The target is the HicB-like antitoxin of toxin-antitoxin system domain-containing protein from Eubacteriales.

Target sequence: MIVSYPAVFYKLEDGAYSVAFPDFGVATHGEDLEDATRMAIECLASRIKCLKEYDEEIPKPTLDLNLVEVDEKDGEDDYIEATKQIITVDVEEYARKHFDKSVKKNLTIPKWMNDLALELNINFSKTLQDALLDEINRKRREIAIDEE

Starting minibinder: GERERVSFLAERLKDGKYEVIARSRGGNVLASEEVNEEEYEEVERILFPKSVSKKRKKFLRKLLKKHAILGLFSLESFEKARKLLEKIRKERR

Predicted complex (target, then binder):
């Protein structure tokens, strides 16, 4: 899936940039223009993938750059220049190269548990991942203690 | 060699606290914490080393009023921040 969203690049006096995506309410930063552009691509791809994985609505892009909001300057400690740029990424291809891969697991749970979870609109994948992460972290701490 | 990285997302909440989320790149939640202003400042010091200017940090905090902020950090840096938060919370009891 190829997506295009406007970003606002805020240049700072030290040559660094902050990059904001007004349609998502998300921002990032980089050491220079090249790094900031790389982070903008990562940010866009990550945000789209996350929204899709959690079945959340993806905001429509504001493609008319004249309608893209730029934060007002607030004194001398603010940005020196703001520019607008459309950032384009193939989210699936970017994820294939750079993101952790997901695997499918087939599991069996009691019917009563399945039926209640569906009624409560529980996200099975997220719930499982949170629980597994807690267990992974617990086991990692046990290994680190034994290595003393 | 290869470096394991995490994406870090910070968002300012309506009550003035911050939600901080670490994910593997592209999705899996590794840790999620709600922190107050003081705790966020300590996390920020660990995640943004001395080479990051005070002006850049100030501007990022301005953006946090309207935006969640995403960055990429080493897993080691994130684990340091997480351990610091646990220590602070223990000391407040």
């Amino acid at each position: 899936m190829i997506v295009s969203y406007p970003a606002v690049f805020y240049k700072l006096e030290d040559g660094a940039y902050s990059v904001a995506f007004p349609d998502f309410g998300v921002a990032t930063h980089g050491e220079d223009l090249e790094d900031a552009t790389r982070m903008a691509i990562e940010c866009l791809a990550s945000r789209i993938k996350c929204l899709k994985e959690y079945d959340e609505e993806i905001p429509k892009p504001t493609l008319d750059l004249n309608l893209v909001e730029v934060d007002e300057k607030d004194g001398e400690d603010d940005y020196i220049e703001a520019t607008k740029q459309i950032i384009t990424v193939d989210v699936e291809e970017y994820a294939r190269k750079h993101f952790d891969k997901s695997v499918k697991k087939n599991l069996t749970i009691p019917k009563w548990m399945n039926d209640l979870a569906l009624e409560l609109n529980i996200n099975f994948s997220k719930t499982l991942q949170d629980a597994l992460l807690d267990e992974i972290n617990r086991k990692r701490r046990e290994i680190a203690i034994d290595e003393e | 060699g290869e470096r394991e990285r995490v994406s870090f997302l910070a968002e300012r909440l309506k009550d003035g606290k911050y939600e901080v989320i670490a994910r593997s790149r592209g999705g899996n939640v590794l840790a999620s914490e709600e922190v107050n202003e003081e705790e966020y400042e300590e996390v920020e010091r660990i995640l943004f080393p001395k080479s990051v200017s005070k002006k850049r940090k100030k501007f990022l905090r301005k953006l946090l009023k309207k935006h969640a902020i995403l960055g990429l950090f080493s897993l080691e840096s994130f684990e340091k921040a997480r351990k610091l938060l646990e220590k602070i919370r223990k000391e407040r009891r």

Every structure and binding effect described here is predicted by computation, not measured.

Step 1. How does the binder fare with p.Lys55Asn, p.Arg56Tyr and p.Leu72Asn?

Prediction: It comes out behind the starting design, which remains the incumbent. In the binder's second helix, Asn55 reduces a salt bridge with the target's Glu13 to a hydrogen bond, while Tyr56 gains the target's His29 but gives up salt bridges to Asp14 and Glu31. On the fourth strand, Asn72 hydrogen-bonds to the target's Glu42 where leucine packed against it. Removing positive charge beside acidic residues may contribute.

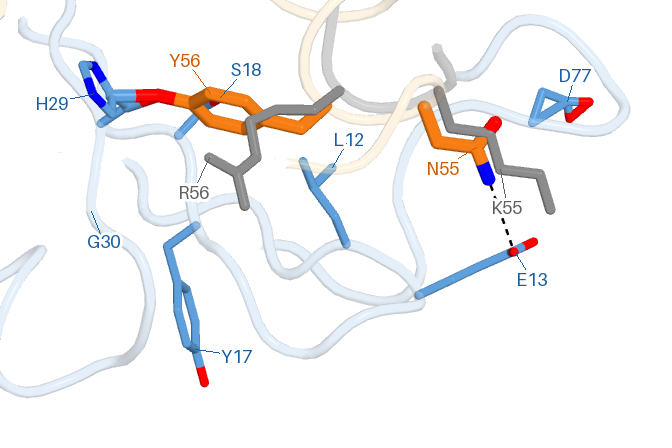
Mutations p.Arg56Tyr and p.Lys55Asn near the target's Leu12, Glu13 and His29, with old side chains gray, new ones orange and target residues blue. Only one of the repeated predictions is pictured each time, with dashes for its possible hydrogen bonds; the text goes by what most predictions agree on, which may be fewer bonds.

Step 2. What do p.Lys66Met and p.Ala68Gln do?

Prediction: The variant is about level with the incumbent and is not kept. Uncharged Met66, in the second helix, loses the salt bridge to the target's Asp71. Gln68, on the fourth strand, preserves backbone pairing with the target's Gly25 and Ala27 and adds a hydrogen bond to Arg47. Loss and gain may cancel.

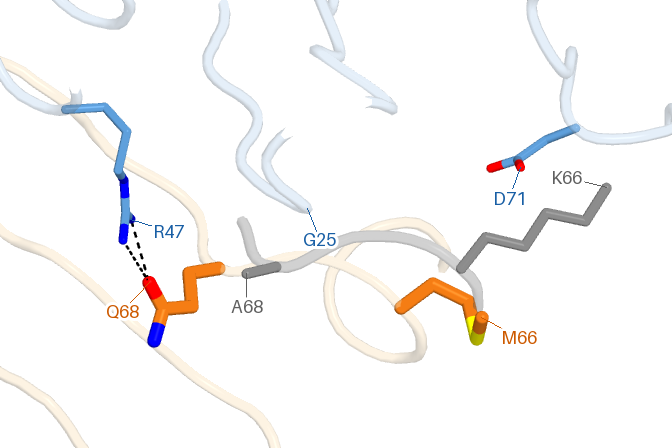
Mutations p.Ala68Gln and p.Lys66Met with the target's Gly25, Arg47 and Asp71.

Step 3. What follows from p.Leu30Gln, p.Ser53Ala and p.Ala68Ile?

Prediction: This is a poorer predicted binder, with no reliable placement on the target, and the incumbent stays. Before, the binder's strand residue Leu30 lay against the target's Leu133, and loop residue Ser53 hydrogen-bonded to the target's Asp14. Glutamine is less suited to a hydrophobic partner and alanine has no hydroxyl, but their effects cannot be separated from that of branched Ile68.

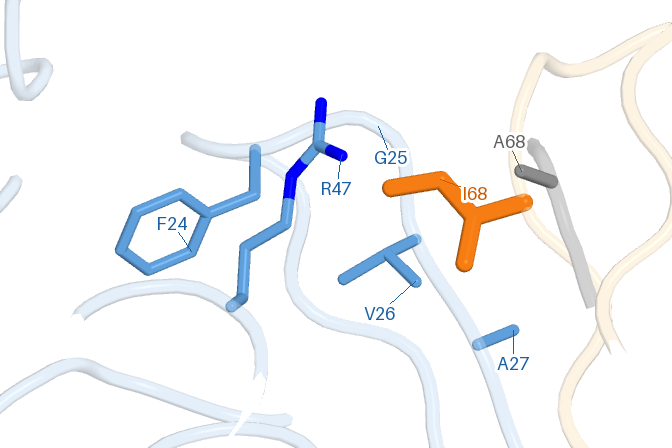
Mutation p.Ala68Ile, overlaid on the earlier pose, near the target's Gly25, Ala27 and Arg47.

Step 4. How does a binder loop respond to p.Arg25Lys and p.Gly26Asn?

Prediction: The pair comes out behind and is dropped. Arg25 formed a salt bridge with the target's Glu42, rested on His98 and Phe99, and shared a backbone hydrogen bond with Asp100; lysine retains only Phe99. Asn26 bonds to the backbone of the target's Asp100, whereas glycine's backbone bonded to Lys49. The loop appears to lose much of its hold.

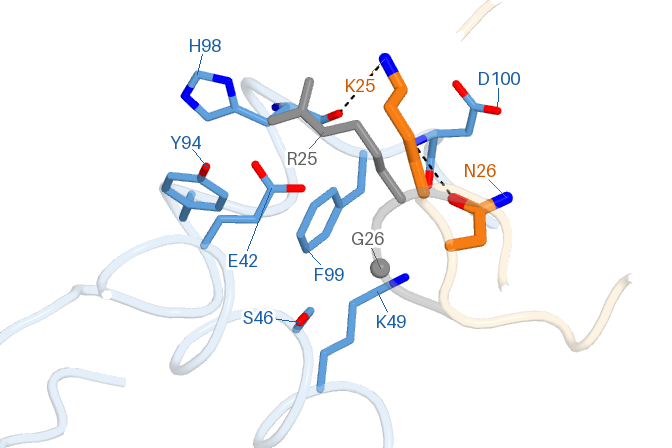
Mutations p.Arg25Lys and p.Gly26Asn among the target's Glu42, Lys49, His98, Phe99 and Asp100.

Step 5. What about p.Arg25Lys with p.Asn28Arg and p.His67Leu?

Prediction: The variant falls behind the incumbent and is discarded. No dependable pose emerges, so its contacts are unknown. Binder Asn28 only grazed the target's Gln129, but loop residue His67 covered the target's Ala20, Gly25, Val26 and Ala27. Losing that flat ring along with Arg25 may disturb both sites.

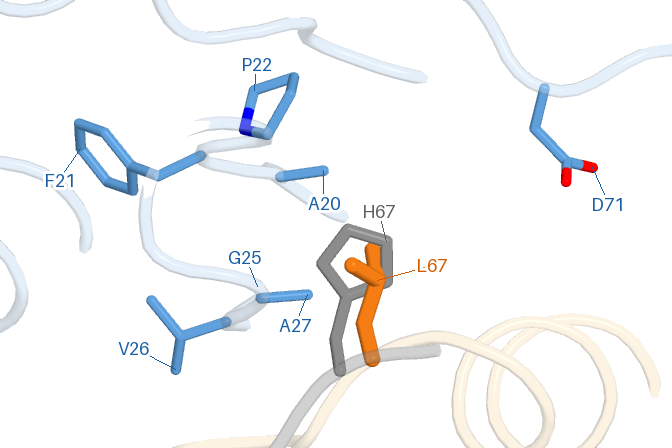
Mutation p.His67Leu beside the target's Ala20, Gly25, Val26 and Ala27.

Step 6. How do the strand mutations p.Gly27Leu and p.Ala68Tyr compare?

Prediction: They roughly tie with the incumbent, which stays. Where glycine had no consistent partner, Leu27 meets the target's Lys49, Cys50 and Glu53. Tyr68 keeps the backbone pairing, packs against the target's Val26 and Arg47, and hydrogen-bonds to Arg47. The contacts do not explain why this added surface brings no benefit.

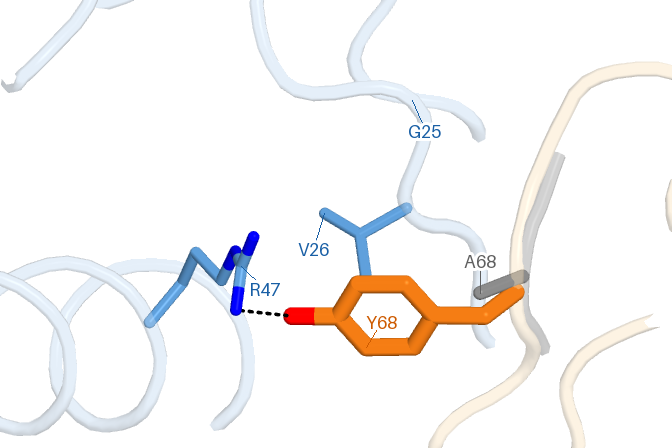
Mutation p.Ala68Tyr with the target's Gly25, Val26 and Arg47.

Step 7. What is the effect of p.Gly26Tyr and p.Arg82Asn?

Prediction: The result is a far poorer predicted binder, without a credible pose, and is set aside. Arg82, in the binder's third helix, merely brushed the target's Asn137, whereas Gly26 bonded through its backbone to the target's Lys49. The loop may need glycine's small size or flexibility, which would also fit step 4, though neither step isolates it.

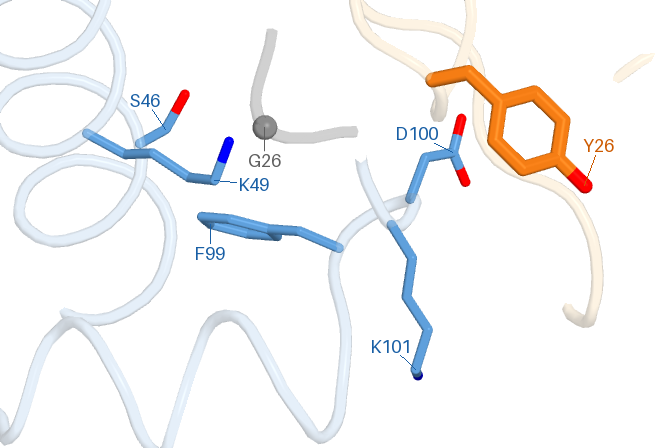
Mutation p.Gly26Tyr, overlaid on the earlier pose, near the target's Ser46, Lys49 and Asp100.

Step 8. Where do p.Ser24Thr and p.Asn28Met leave the binder?

Prediction: It comes out ahead and becomes the incumbent. On the second strand, Thr24 packs against the target's Asp100, to which serine hydrogen-bonded. Met28, on the third strand, loses a faint contact with the target's Gln129. These contacts do not account for the gain; threonine's preference for strands might steady the binder itself.

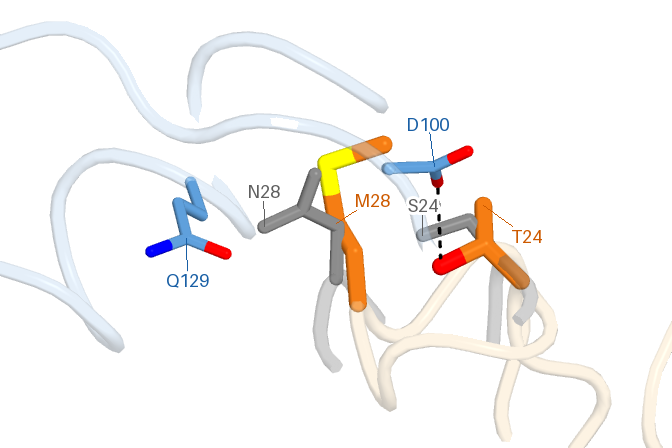
Mutations p.Asn28Met and p.Ser24Thr with the target's Asp100 and Gln129.

Step 9. What comes of p.Thr24Asp and p.Arg25Glu?

Prediction: The variant lands far behind, with no trustworthy pose, and the incumbent stands. Binder Thr24 lay against the target's Asp100, and Arg25 paired with the target's Glu42. Placing acids opposite these acids probably introduces repulsion as well as removing the salt bridge.

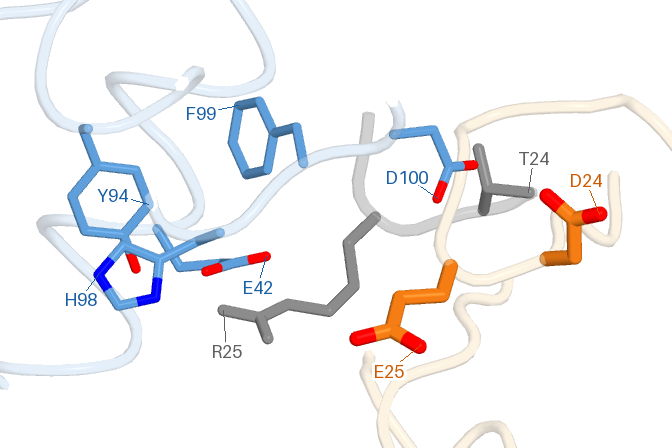
Mutations p.Arg25Glu and p.Thr24Asp, overlaid on the earlier pose, near the target's Glu42, His98 and Asp100.

Step 10. How does the design do with p.Arg56Leu and p.His67Tyr?

Prediction: It is a better predicted binder, and both mutations carry forward. Leu56 gives up the target's Ala16 and the Glu31 salt bridge, packing instead between Leu12 and His29. Tyr67 covers histidine's patch on the target and extends to Pro22. A larger ring plausibly suits this mostly nonpolar surface, though either mutation could supply the gain. Charge at binder position 56 appears dispensable.

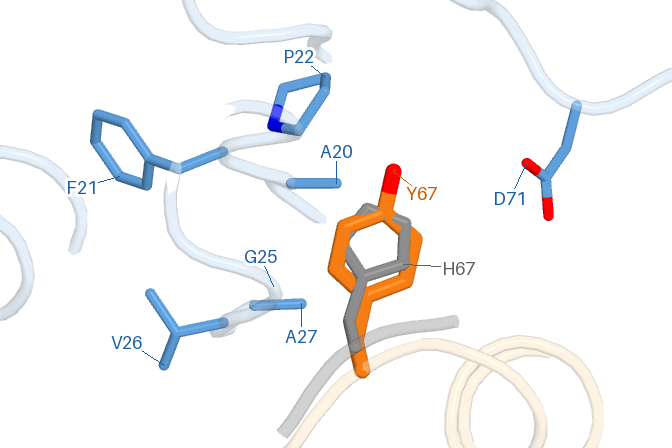
Mutation p.His67Tyr against the target's Ala20, Pro22, Gly25, Val26 and Ala27.

Step 11. What happens with p.Phe48Leu and p.Lys90Glu?

Prediction: Little changes, and the incumbent is retained. In a binder loop, the smaller Leu48 hardly reaches the target's His29, on which phenylalanine rested. Glu90, in the third helix, loses lysine's contact with the target's terminal Glu148. Neither contact seems essential.

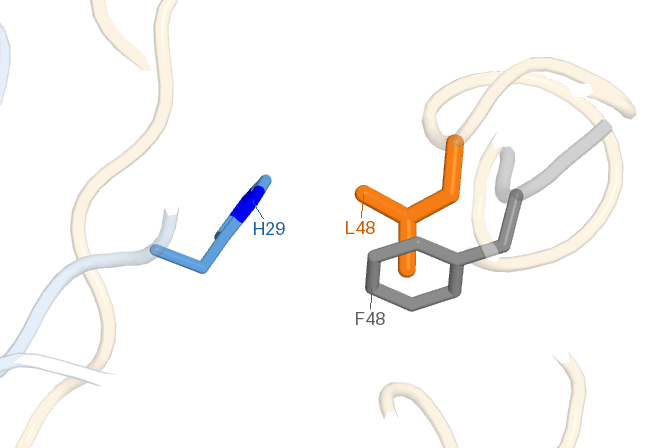
Mutation p.Phe48Leu beside the target's His29.

Step 12. How do p.Phe59Arg and p.Phe78Tyr perform?

Prediction: They finish about even with the incumbent and are not adopted. In the second helix, Phe59 sat among the target's Tyr10, Leu12, Ser18, Asp78 and Tyr79. Arginine still packs against Tyr10 and Leu12, hydrogen-bonds to Ser18 and forms salt bridges with Asp71 and Asp78, so charge pairing may make up for the ring. Binder Tyr78, in the third helix, just skims the target's Leu133.

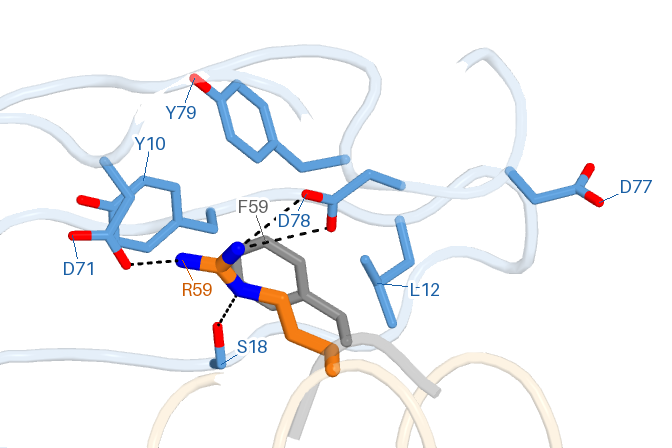
Mutation p.Phe59Arg among the target's Tyr10, Leu12, Ser18, Asp71 and Asp78.

Step 13. What results from p.Ala22Leu, p.Ala31Lys and p.Lys90Arg?

Prediction: This variant moves ahead and takes over as the incumbent. None of the new side chains touches the target consistently. Strand residue Ala22 had no regular contact either, while the binder's Ala31 and Lys90 had reached the target's Arg140 (faintly) and Glu148. Elsewhere, binder Leu70 regains packing on the target's Cys43, lost in step 8. The benefit may be indirect, and the contacts leave its source unclear.

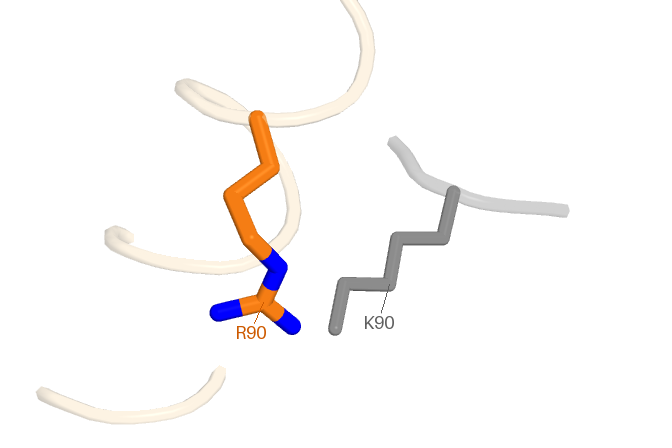
Mutation p.Lys90Arg, with the old binder overlaid on the new pose and no target residue close enough to draw.

Step 14. What do p.Arg25Asn and p.Glu79Ala bring?

Prediction: They make a poorer predicted binder and are not kept. Short, neutral Asn25 retains the target's Phe99 and a backbone bond to Ser46, but loses His98 and the Glu42 salt bridge. Binder Glu79, in the third helix, had only glancing contact with the target's Asn137 and Arg141, so losing arginine is the likelier cause. The binder's Leu30 and Leu70 also lose their packing.

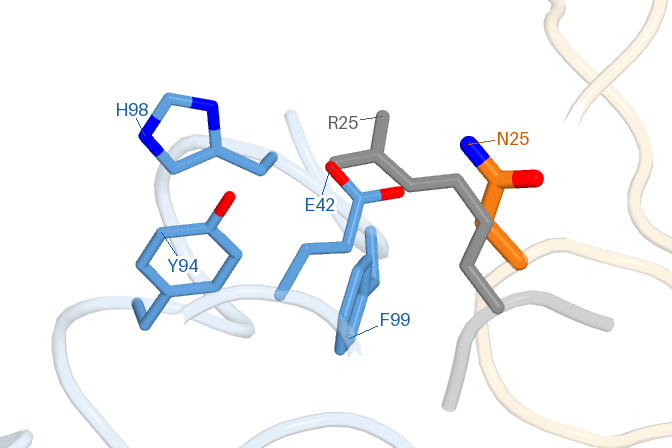
Mutation p.Arg25Asn near the target's Glu42, His98 and Phe99.

Step 15. How do p.Thr24Val and p.Ile69Phe work out?

Prediction: The pair comes out behind, leaving the incumbent in place. On the fourth strand, Phe69 packs against the target's Thr28 and His29, where isoleucine only grazed Ala27. Val24 lacks threonine's hydroxyl and its light contact with the target's Asp100. The binder also loses its hydrogen bonds to the target's Ser46 and its packing on Leu133, suggesting a shift that outweighs the new ring contacts.

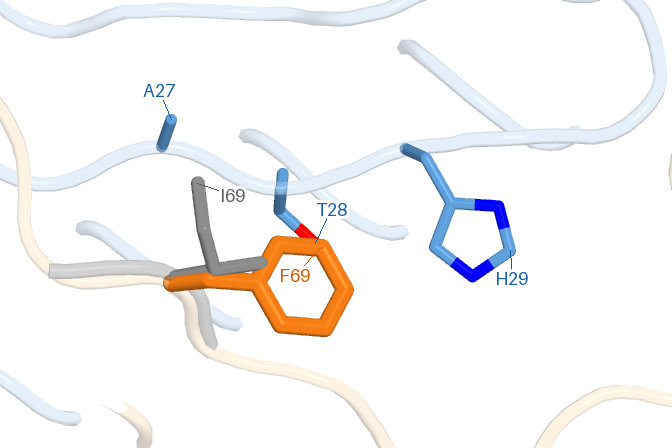
Mutation p.Ile69Phe, with the old binder overlaid on the new pose, beside the target's Ala27, Thr28 and His29.

Step 16. What is the outcome of p.Thr24Ile and p.Arg25Lys?

Prediction: The variant comes out far behind, and the incumbent holds. Lys25 keeps the target's Glu42 salt bridge and Phe99 contact but loses His98, while Ile24 makes no lasting contact. The binder again lets go of the target's Ser46 and Leu133. Positive charge alone seems insufficient here: arginine's flat guanidinium group, the hydroxyl at binder position 24, or both may matter.

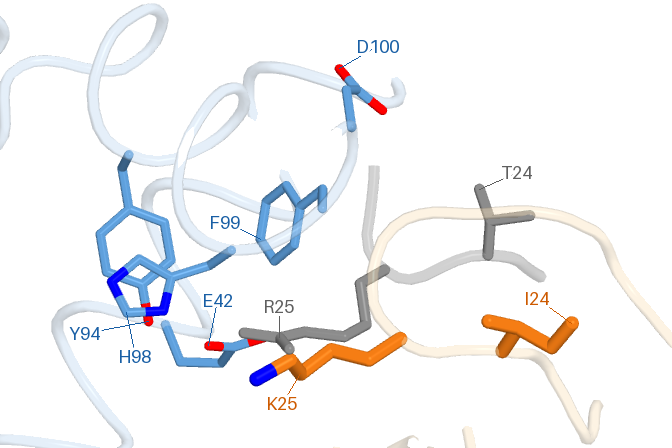
Mutations p.Arg25Lys and p.Thr24Ile near the target's Glu42, His98, Phe99 and Asp100.

The best design overall comes from step 13 and carries p.Ala22Leu, p.Ser24Thr, p.Asn28Met, p.Ala31Lys, p.Arg56Leu, p.His67Tyr and p.Lys90Arg. It is a far better predicted binder than the start, with a confidently modelled interface.

Final sequence: GERERVSFLAERLKDGKYEVILRTRGGMVLKSEEVNEEEYEEVERILFPKSVSKKLKKFLRKLLKKYAILGLFSLESFEKARKLLEKIRRERR

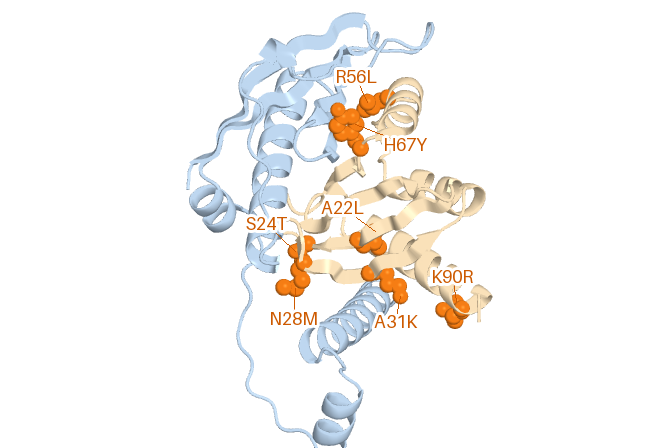
The final complex, with the target pale blue, the binder pale orange and side chains that differ from the start as orange spheres.

The predictions favor a binder whose residues 68 and 70 pair through their backbones with the target strand from Gly25 to Thr28. Beside that pairing, they favor tyrosine at binder position 67 over the target's Ala20 and Pro22, and leucine at 72 against the target's Met39 and Glu42. The binder's second helix supplies Leu56, Phe59 and Leu60 to the surface around the target's Tyr10, Leu12 and His29, with lysines 55, 58, 62 and 66 meeting nearby acids. Arginine appears tolerated at binder position 59, as do larger side chains at 68.

At the target's Glu42, His98 and Phe99, the predictions favor binder Arg25, flanked by a small hydroxyl-bearing residue at 24 and glycine at 26, with Leu30 reaching the target's Leu133. Every variant that replaces Arg25 or Gly26 comes out behind, although always alongside other mutations. The changes to avoid are acids at binder positions 24 and 25, a purely hydrophobic side chain at 24 and bulk at 26.